Biochemist: What surface of the target does this antibody Fv cover?

Structural biologist: A patch of strands and adjoining loops on a DUF5666 domain-containing protein from Streptomyces. All structures and binding effects here are computed, not measured.

Biochemist: These are the sequences, numbered sequentially along each chain rather than by an antibody scheme.

Target, possibly one domain of the protein: MTARQSLTEAVQRAASRAVAQEAPGWLIATVTATYADGTVDIATSRGPVEKVRRLKSYSTPAVGDMVKVDYNSDGNWIVAGSLATS

Starting Fv: VH: QITLKESGPTLVKPTQTLTLTCTFSGFSLDLGNVGISWIRQPPGKALEWLALIFGLDGKNNNPSLKSRLTVTKDTSKNQVVLTMTNMDPVDTATYYCARFVSRIGFGYWGQGTLVTVSS VL: DIQMTQSPSSLSTSVGDRVTITCRASQGVGKNLAWYQQKPGKAPKLLIYEASKLQSGVASRFSGSGSGTDFTFTISSLQPEDVATYFCQQLGYTPLTFGQGTKLEIK

A model of the two together, with the target as the first chain:
């Protein structure tokens, strides 16, 4: 019973980690680099992500912008736009 | 009042590692659009951007120097530290730390420190 | 990397004259351009940001214009205290890059 319960909890923790890593979501990031090809680098609480595409409505990216970033289970990362500053 | 000040050695021998500290006050590196940058100027030459650090530990080092540069922060002390390895006489310059704001640039600068690299 | 080219590299003119300095970016940077003044032995001072916006505390004789690749910095009436080197800087793409400077002197 105790060993069986420990295995169930381990499987649940592994499943929860997989969902958290693979599920669609969004986060706040800081733009750390901007490139002529239209991509940006971002710093997130989960670490840096390089060469991220942006929505066309985010037309003037700038280093230091705080941005909303969307991500999905296919590995797509997209900068949706910058937050207002003051 | 926003202030920044560079501190560290003014004379370094070739191959040694330079460590400079920027101590700032009047603002914080909270999450946001404010960062600290290191910029250098060789005597009589143009300014060269070295590195930039933000509150999320977001960093960007100039690619031409990327393997030689490390920038870290200590928010409890209001300090940003530049480490530059394998110094060479061509690295002789005045080193500045400056406050960066997105879309504005560098509105506040330290007084600068001249670092001379020679035998 | 975006190359910033300033013209002229040096300029000597009279008090009261209009001064024009140009800056060209090798790729378009929108309005992400700043102008700095630097006097000998001093740190740069920000004068203009976003191509045309005057920094707080900067005299109104300084102005900027332009967008994309071509930018102009103007002093409407040169004063003796304006003797300095002037730099443009692009903020559109990393690495951030500065122009080589324009040294301004009075005849």
């Amino acid at each position: 019973m105790t060993a069986r319960q420990s295995l169930t909890e381990a499987v649940q923790r592994a499943a929860s980690r997989a969902v958290a890593q693979e599920a669609p979501g969004w986060l706040i990031a800081t733009v750390t680099a901007t490139y002529a090809d239209g991509t940006v680098d971002i710093a997130t609480s989960r670490g840096p992500v390089e060469k991220v595409r942006r929505l066309k409505s985010y037309s003037t990216p700038a280093v230091g912008d705080m941005v909303k970033v969307d991500y999905n289970s296919d590995g797509n990362w997209i900068v949706a736009g910058s937050l207002a500053t003051s | 009042q926003i202030t920044l000040k560079e501190s560290g050695p003014t004379l370094v021998k070739p191959t040694q590692t330079l460590t400079l500290t920027c101590t700032f006050s009047g603002f914080s590196l909270d999450l946001g659009n404010v960062g600290i940058s290191w910029i250098r100027q060789p005597p009589g030459k143009a300014l060269e951007w070295l590195a930039l650090i933000f509150g999320l530990d977001g960093k960007n080092n100039n690619p031409s120097l990327k393997s030689r540069l490390t920038v870290t922060k200590d928010t409890s002390k209001n300090q940003v530290v530049l480490t530059m390895t394998n110094m060479d006489p061509v690295d002789t310059a005045t080193y500045y730390c400056a406050r960066f704001v997105s879309r504005i640039g560098f509105g506040y600068w330290g007084q600068g420190t001249l670092v001379t690299v020679s035998s | 990397d975006i190359q910033m080219t300033q013209s002229p590299s040096s300029l000597s003119t009279s008090v009261g004259d209009r001064v024009t300095i140009t800056c060209r970016a090798s790729q378009g940077v929108g309005k992400n351009l700043a102008w700095y003044q630097q006097k000998p032995g001093k740190a740069p001072k920000l004068l203009i940001y976003e191509a045309s916006k005057l920094q707080s505390g900067v005299a109104s004789r300084f102005s900027g214009s332009g967008s994309g690749t071509d930018f102009t910095f103007t002093i409407s009436s040169l004063q003796p205290e304006d003797v300095a080197t002037y730099f443009c800087q692009q903020l559109g793409y990393t690495p951030l890059t500065f122009g080589q400077g324009t040294k301004l002197e009075i005849k």

What does heavy-chain Leu56Lys + Ser102Arg + Arg103Asn do?

Structural biologist: Predicted binding is greatly reduced. Originally, heavy-chain Leu56 rests on target Ala29, while heavy-chain Ser102 lies against target Gly64 and hydrogen-bonds to Asp65 and the Val63 backbone. Heavy-chain Arg103 bonds to the target's Thr60 backbone, contacts Ala62 and forms a salt bridge with Asp65. The mutant cannot be placed reliably, so disruption of this network is only an inference. The starting design remains the template, our running best.

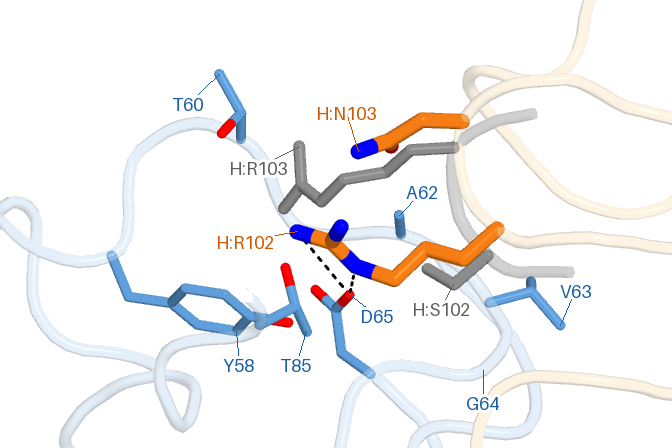
Heavy-chain Ser102Arg + Arg103Asn near target Thr60, Val63 and Asp65, with old side chains gray, new ones orange and target residues blue. Only one of the repeated predictions is pictured each time, with dashes for its possible hydrogen bonds; some don't hold up in repeat predictions, and the text doesn't count them.

Biochemist: And heavy-chain Asn33Arg + Leu56Asp + Asn60Ser?

Structural biologist: It ranks better and becomes the template. Heavy-chain Arg33 contacts target Thr85 and makes a backbone-to-backbone hydrogen bond with Gly64, both of which asparagine only grazes. Heavy-chain Asp56 trades packing on target Ala29 for a hydrogen bond to Thr30, and heavy-chain Ser60 keeps the bond to the target's Thr32 backbone. The added polar contacts may help, but no mutation is isolated.

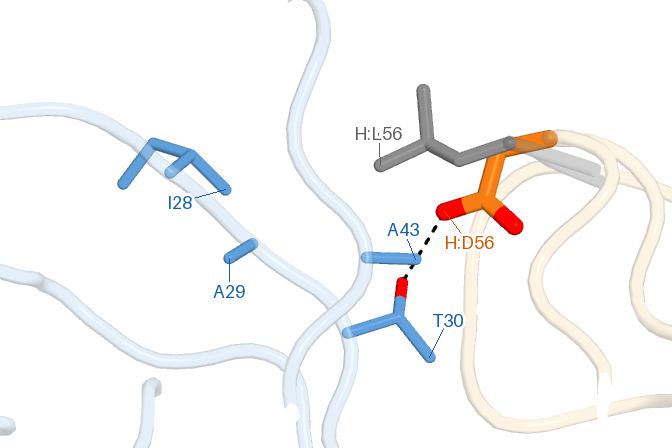
Heavy-chain Leu56Asp beside target Ala29 and Thr30.

Biochemist: How does heavy-chain Arg33Thr + Ser102His + Arg103Phe fare?

Structural biologist: It is predicted to be strongly deleterious. There is no dependable pose, but phenylalanine cannot reproduce arginine's salt bridge to target Asp65, and histidine may be too bulky beside target Gly64.

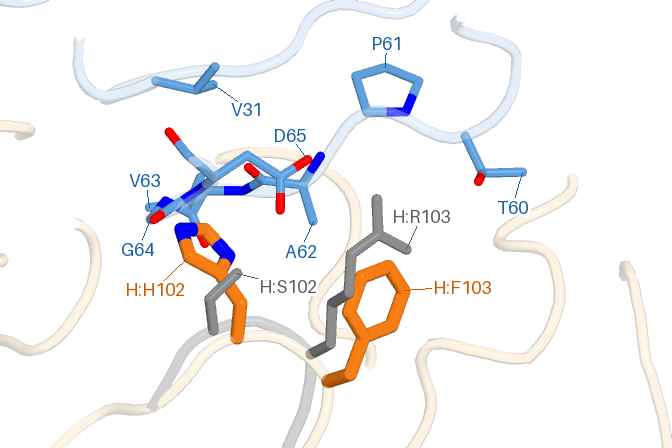
Heavy-chain Ser102His + Arg103Phe, laid onto the template's pose, near target Thr60, Gly64 and Asp65.

Biochemist: What about heavy-chain Arg33Ser + Ser102Ile + Arg103Tyr?

Structural biologist: This ranks far worse, also without a trustworthy pose. Isoleucine lacks serine's hydroxyl and tyrosine lacks arginine's charge, so the polar contacts around target Val63 and Asp65 probably suffer.

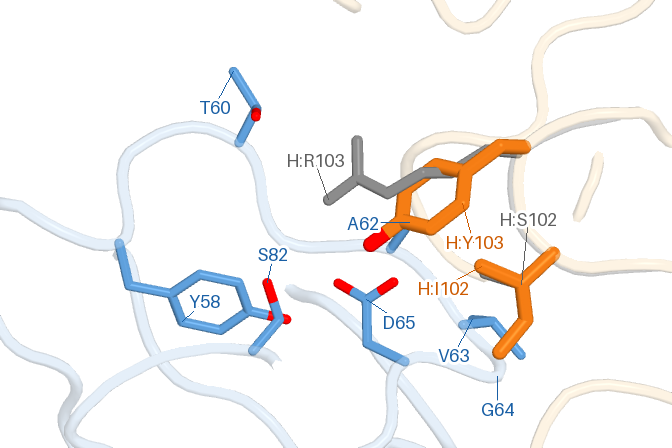
Heavy-chain Ser102Ile + Arg103Tyr, overlaid on the template's pose, near target Val63 and Asp65.

Biochemist: And heavy-chain Leu31Ile + Arg33Glu + Phe100Tyr?

Structural biologist: Predicted binding is essentially unchanged, so the template stays. Heavy-chain Ile31 loses leucine's contact with target Met66. Heavy-chain Glu33 touches target Met66 and Thr85 but gives up the Gly64 bond, while heavy-chain Tyr100 keeps its packing on target Val63 and adds a bond to that residue's backbone. Gains and losses may cancel.

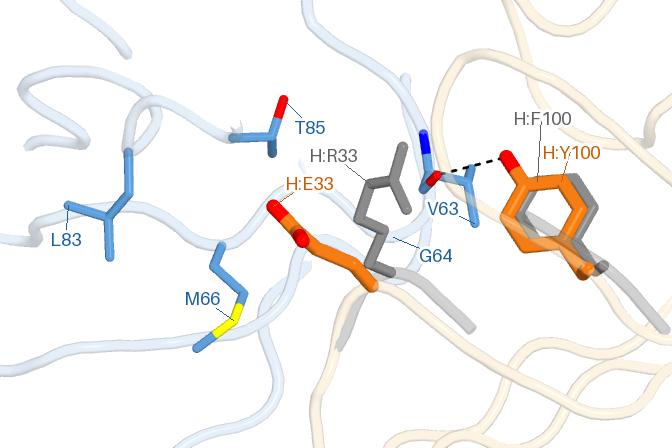
Heavy-chain Arg33Glu + Phe100Tyr with target Val63, Gly64, Met66 and Thr85.

Biochemist: What does light-chain Leu96Phe do?

Structural biologist: It improves predicted binding and is carried forward. Leucine has no lasting target contact, whereas the larger ring reaches target Val63. That hydrophobic packing apparently outweighs two losses: heavy-chain Arg33's contact with target Thr85, and a backbone hydrogen bond from light-chain Thr94 to target Thr34.

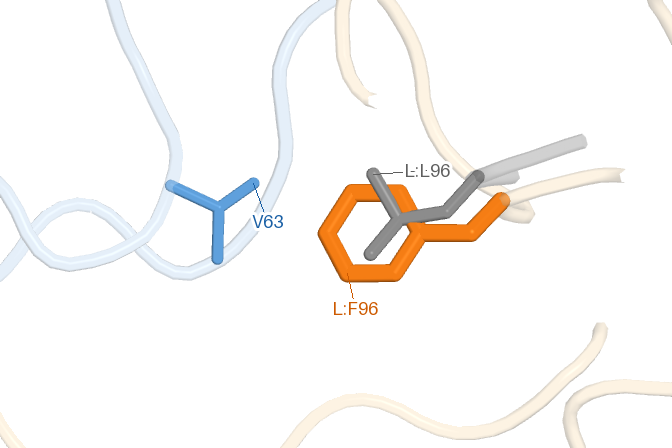
Light-chain Leu96Phe beside target Val63.

Biochemist: And heavy-chain Val101Asp?

Structural biologist: It is predicted to be neutral and is not kept. Neither side chain engages the target consistently, which may be why a charge is tolerated.

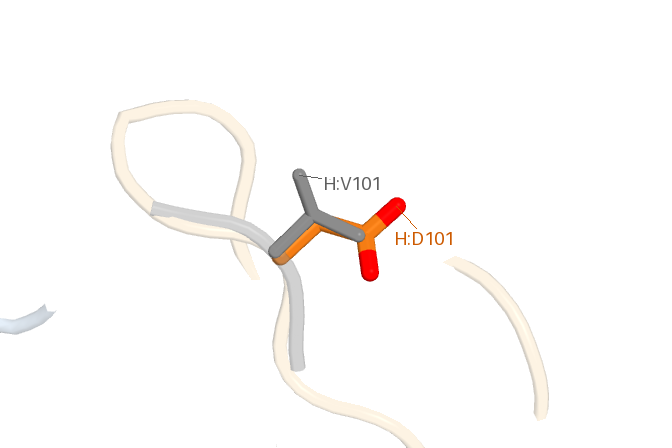
Heavy-chain Val101Asp, with no target residue close enough to draw.

Biochemist: How about heavy-chain Leu52Ile + Ser102Thr with light-chain Thr94Arg?

Structural biologist: Predicted binding is sharply reduced. In the template, heavy-chain Leu52 skims target Val63, heavy-chain Ser102 bonds to that valine's backbone, and light-chain Thr94 sits on target Ala33 while pairing backbones with Thr34. An extra methyl or a long arginine could crowd these close contacts, but the mutant's placement is too uncertain to tell.

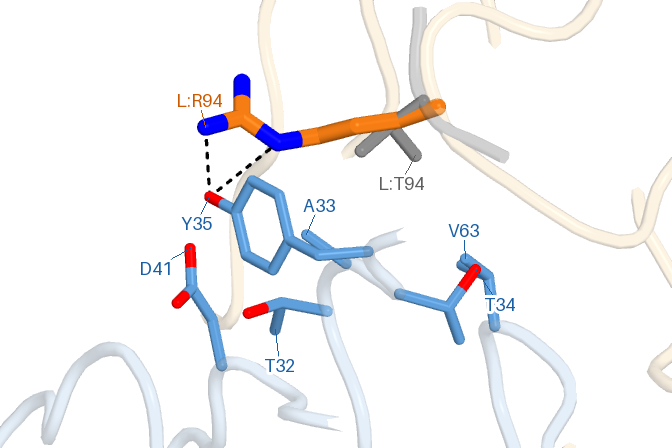
Light-chain Thr94Arg near target Ala33 and Thr34.

Biochemist: What happens with heavy-chain Asp56Tyr + Arg103Ile?

Structural biologist: The mutant ranks far worse. Heavy-chain Tyr56 loses the hydrogen bond to target Thr30, and heavy-chain Ile103 loses both the bond to target Thr60 and the Asp65 salt bridge. Each merely brushes the surface, so little packing seems to replace those polar contacts, although heavy-chain Arg33 regains target Thr85.

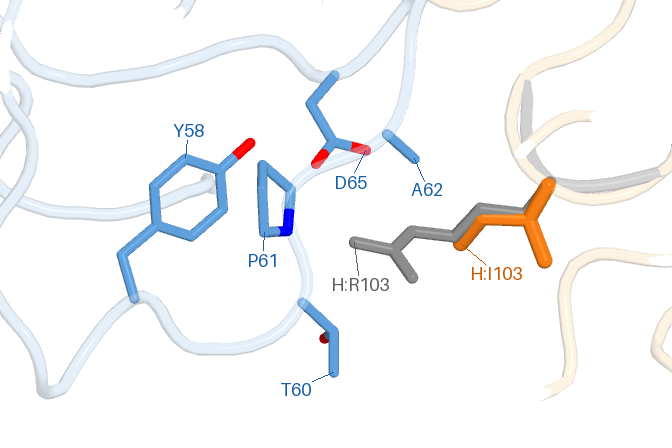
Heavy-chain Arg103Ile near target Thr60, Ala62 and Asp65.

Biochemist: And heavy-chain Asp56Leu + Arg103Lys with light-chain Phe96Leu?

Structural biologist: That is predicted to be highly deleterious. Heavy-chain Lys103 holds target Thr60 and Ala62 but misses Asp65, suggesting that positive charge alone does not secure the salt bridge. The two reversions restore contact with target Ala29 but remove the Thr30 bond and the light-chain packing on target Val63, so lysine cannot take all the blame.

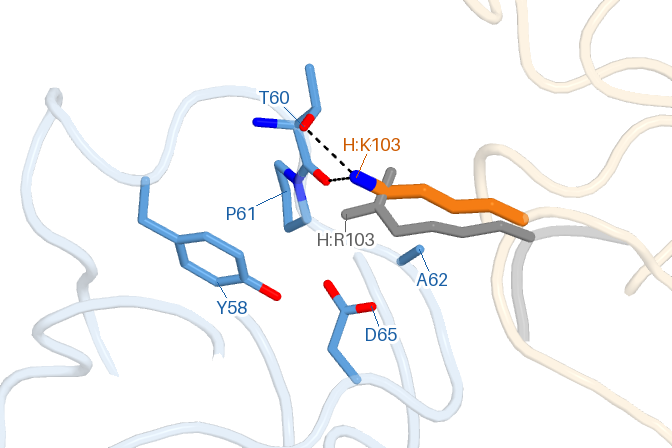
Heavy-chain Arg103Lys near target Thr60, Ala62 and Asp65.

Biochemist: What about light-chain Gly30Ser + Asn32Leu?

Structural biologist: Predicted binding is improved, giving a new template. Neither original residue has a steady partner on the target. Now light-chain Leu32 lies against target Thr60, which light-chain Ser30 also grazes. Leucine plausibly suits threonine's nonpolar portion, though the mutations are not separated. Light-chain Tyr93 meanwhile loses its packing on target Thr34.

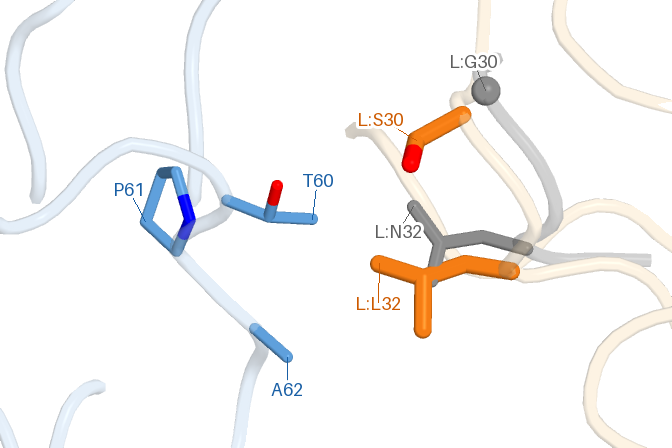
Light-chain Gly30Ser + Asn32Leu beside target Thr60, Pro61 and Ala62.

Biochemist: How does heavy-chain Phe54Asn with light-chain Gln27Ile + Phe96Ile rank?

Structural biologist: Worse than the template. Heavy-chain Phe54 spans target Thr30, Thr32, Val63 and Gly64, whereas asparagine just skims the threonines. Light-chain Ile96 loses target Val63, and light-chain position 27 stays marginal beside target Ala36. Removing two rings probably leaves the valine poorly covered.

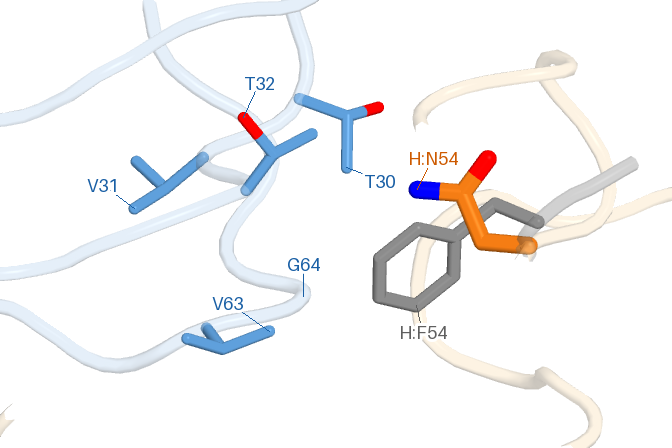
Heavy-chain Phe54Asn with target Thr30, Thr32, Val63 and Gly64.

Biochemist: And heavy-chain Gly32Thr + Phe54Tyr + Gly58Leu?

Structural biologist: Predicted binding is much reduced. Heavy-chain Thr32 gains packing on target Met66, and heavy-chain Leu58 on target Thr30 and Ala43, but heavy-chain Tyr54 retains only glancing contacts. Hydrogen bonds also vanish from heavy-chain Arg33, Asp56 and Ser102, to the target's Gly64, Thr30 and Asp65 backbone respectively. The combined bulk may push the loops out of position.

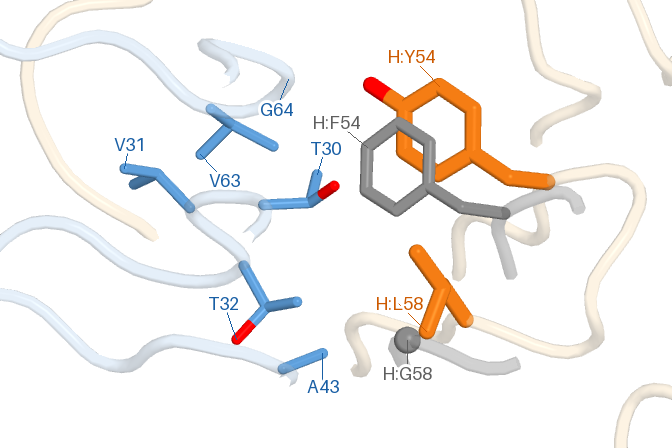
Heavy-chain Phe54Tyr + Gly58Leu near target Thr30, Ala43 and Val63.

Biochemist: What does heavy-chain Asp30Gly + Asp56Gly + Gly58Ala do?

Structural biologist: It is predicted to be beneficial, and all three mutations enter the template. Heavy-chain Gly56 gives up the bond to target Thr30, but heavy-chain Ala58 now nestles against that threonine and the heavy-chain Leu31 backbone bonds to it. Heavy-chain Ser60 adds packing on target Thr32. Heavy-chain position 30 has no stable contact either way; perhaps the glycines let the loops settle closer.

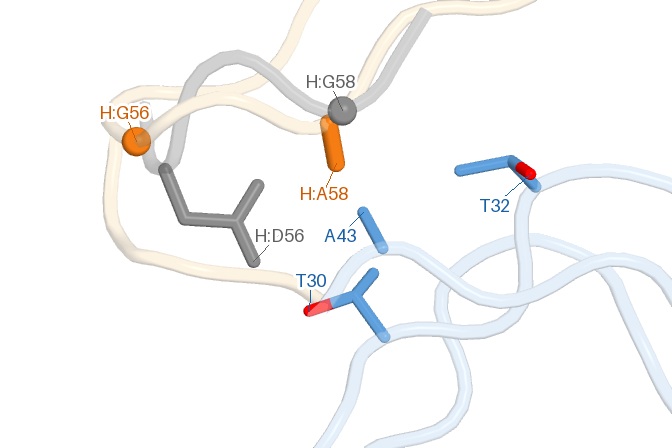
Heavy-chain Asp56Gly + Gly58Ala near target Thr30, Thr32 and Ala43.

Biochemist: And heavy-chain Leu31Ile + Phe100Tyr + Ile104Arg?

Structural biologist: It ranks about the same, leaving the template in place. Heavy-chain Ile31 preserves the contacts with target Thr30 and Met66, and heavy-chain position 104 still lacks a steady partner. Heavy-chain Tyr100 adds a bond to the target's Val63 backbone, possibly offset by heavy-chain Ser60 losing its packing on target Thr32.

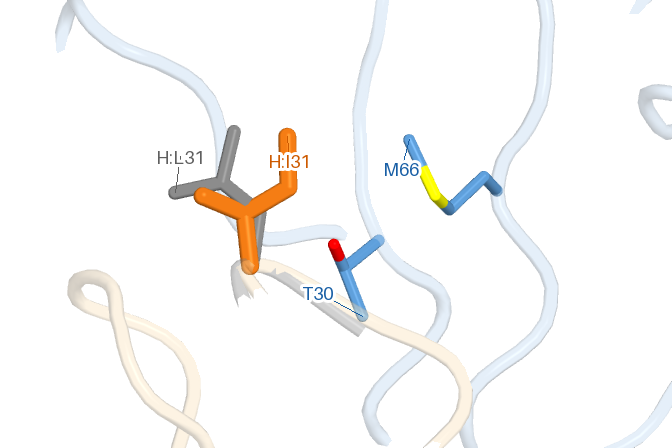
Heavy-chain Leu31Ile beside target Thr30 and Met66.

Biochemist: Which design is best overall?

Structural biologist: The one carrying heavy-chain Asp30Gly + Asn33Arg + Leu56Gly + Gly58Ala + Asn60Ser and light-chain Gly30Ser + Asn32Leu + Leu96Phe. It ranks far better than the start, and its interface is predicted with confidence.

Its sequence: VH: QITLKESGPTLVKPTQTLTLTCTFSGFSLGLGRVGISWIRQPPGKALEWLALIFGGDAKSNNPSLKSRLTVTKDTSKNQVVLTMTNMDPVDTATYYCARFVSRIGFGYWGQGTLVTVSS VL: DIQMTQSPSSLSTSVGDRVTITCRASQGVSKLLAWYQQKPGKAPKLLIYEASKLQSGVASRFSGSGSGTDFTFTISSLQPEDVATYFCQQLGYTPFTFGQGTKLEIK

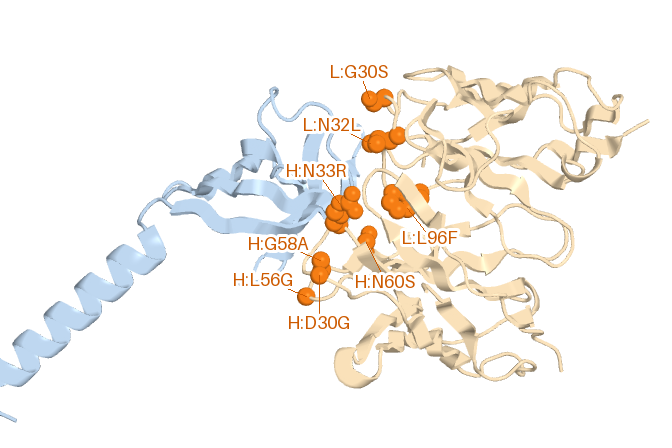
The final complex, with the target pale blue, the binder pale orange and side chains that differ from the start as orange spheres.

Biochemist: So what does this target want from a binder?

Structural biologist: The predictions favor aromatic cover over target Val63, from phenylalanines at heavy-chain 54 and 100 and light-chain 96, with tyrosine apparently tolerated at heavy-chain 100. They favor small, polar heavy-chain Ser102 and long, cationic heavy-chain Arg103 facing target Asp65. Every mutant replacing either ranks far worse, though always alongside other mutations.

Around that core, they favor leucine at light-chain 32 against target Thr60, small residues at heavy-chain 56 and 58 near target Thr30, and hydrogen bonds to the target's backbone from heavy-chain Arg33 and Ser60 and light-chain Thr94. They argue against stripping away the rings, breaking the salt bridge, or adding bulk at several positions around heavy-chain Phe54.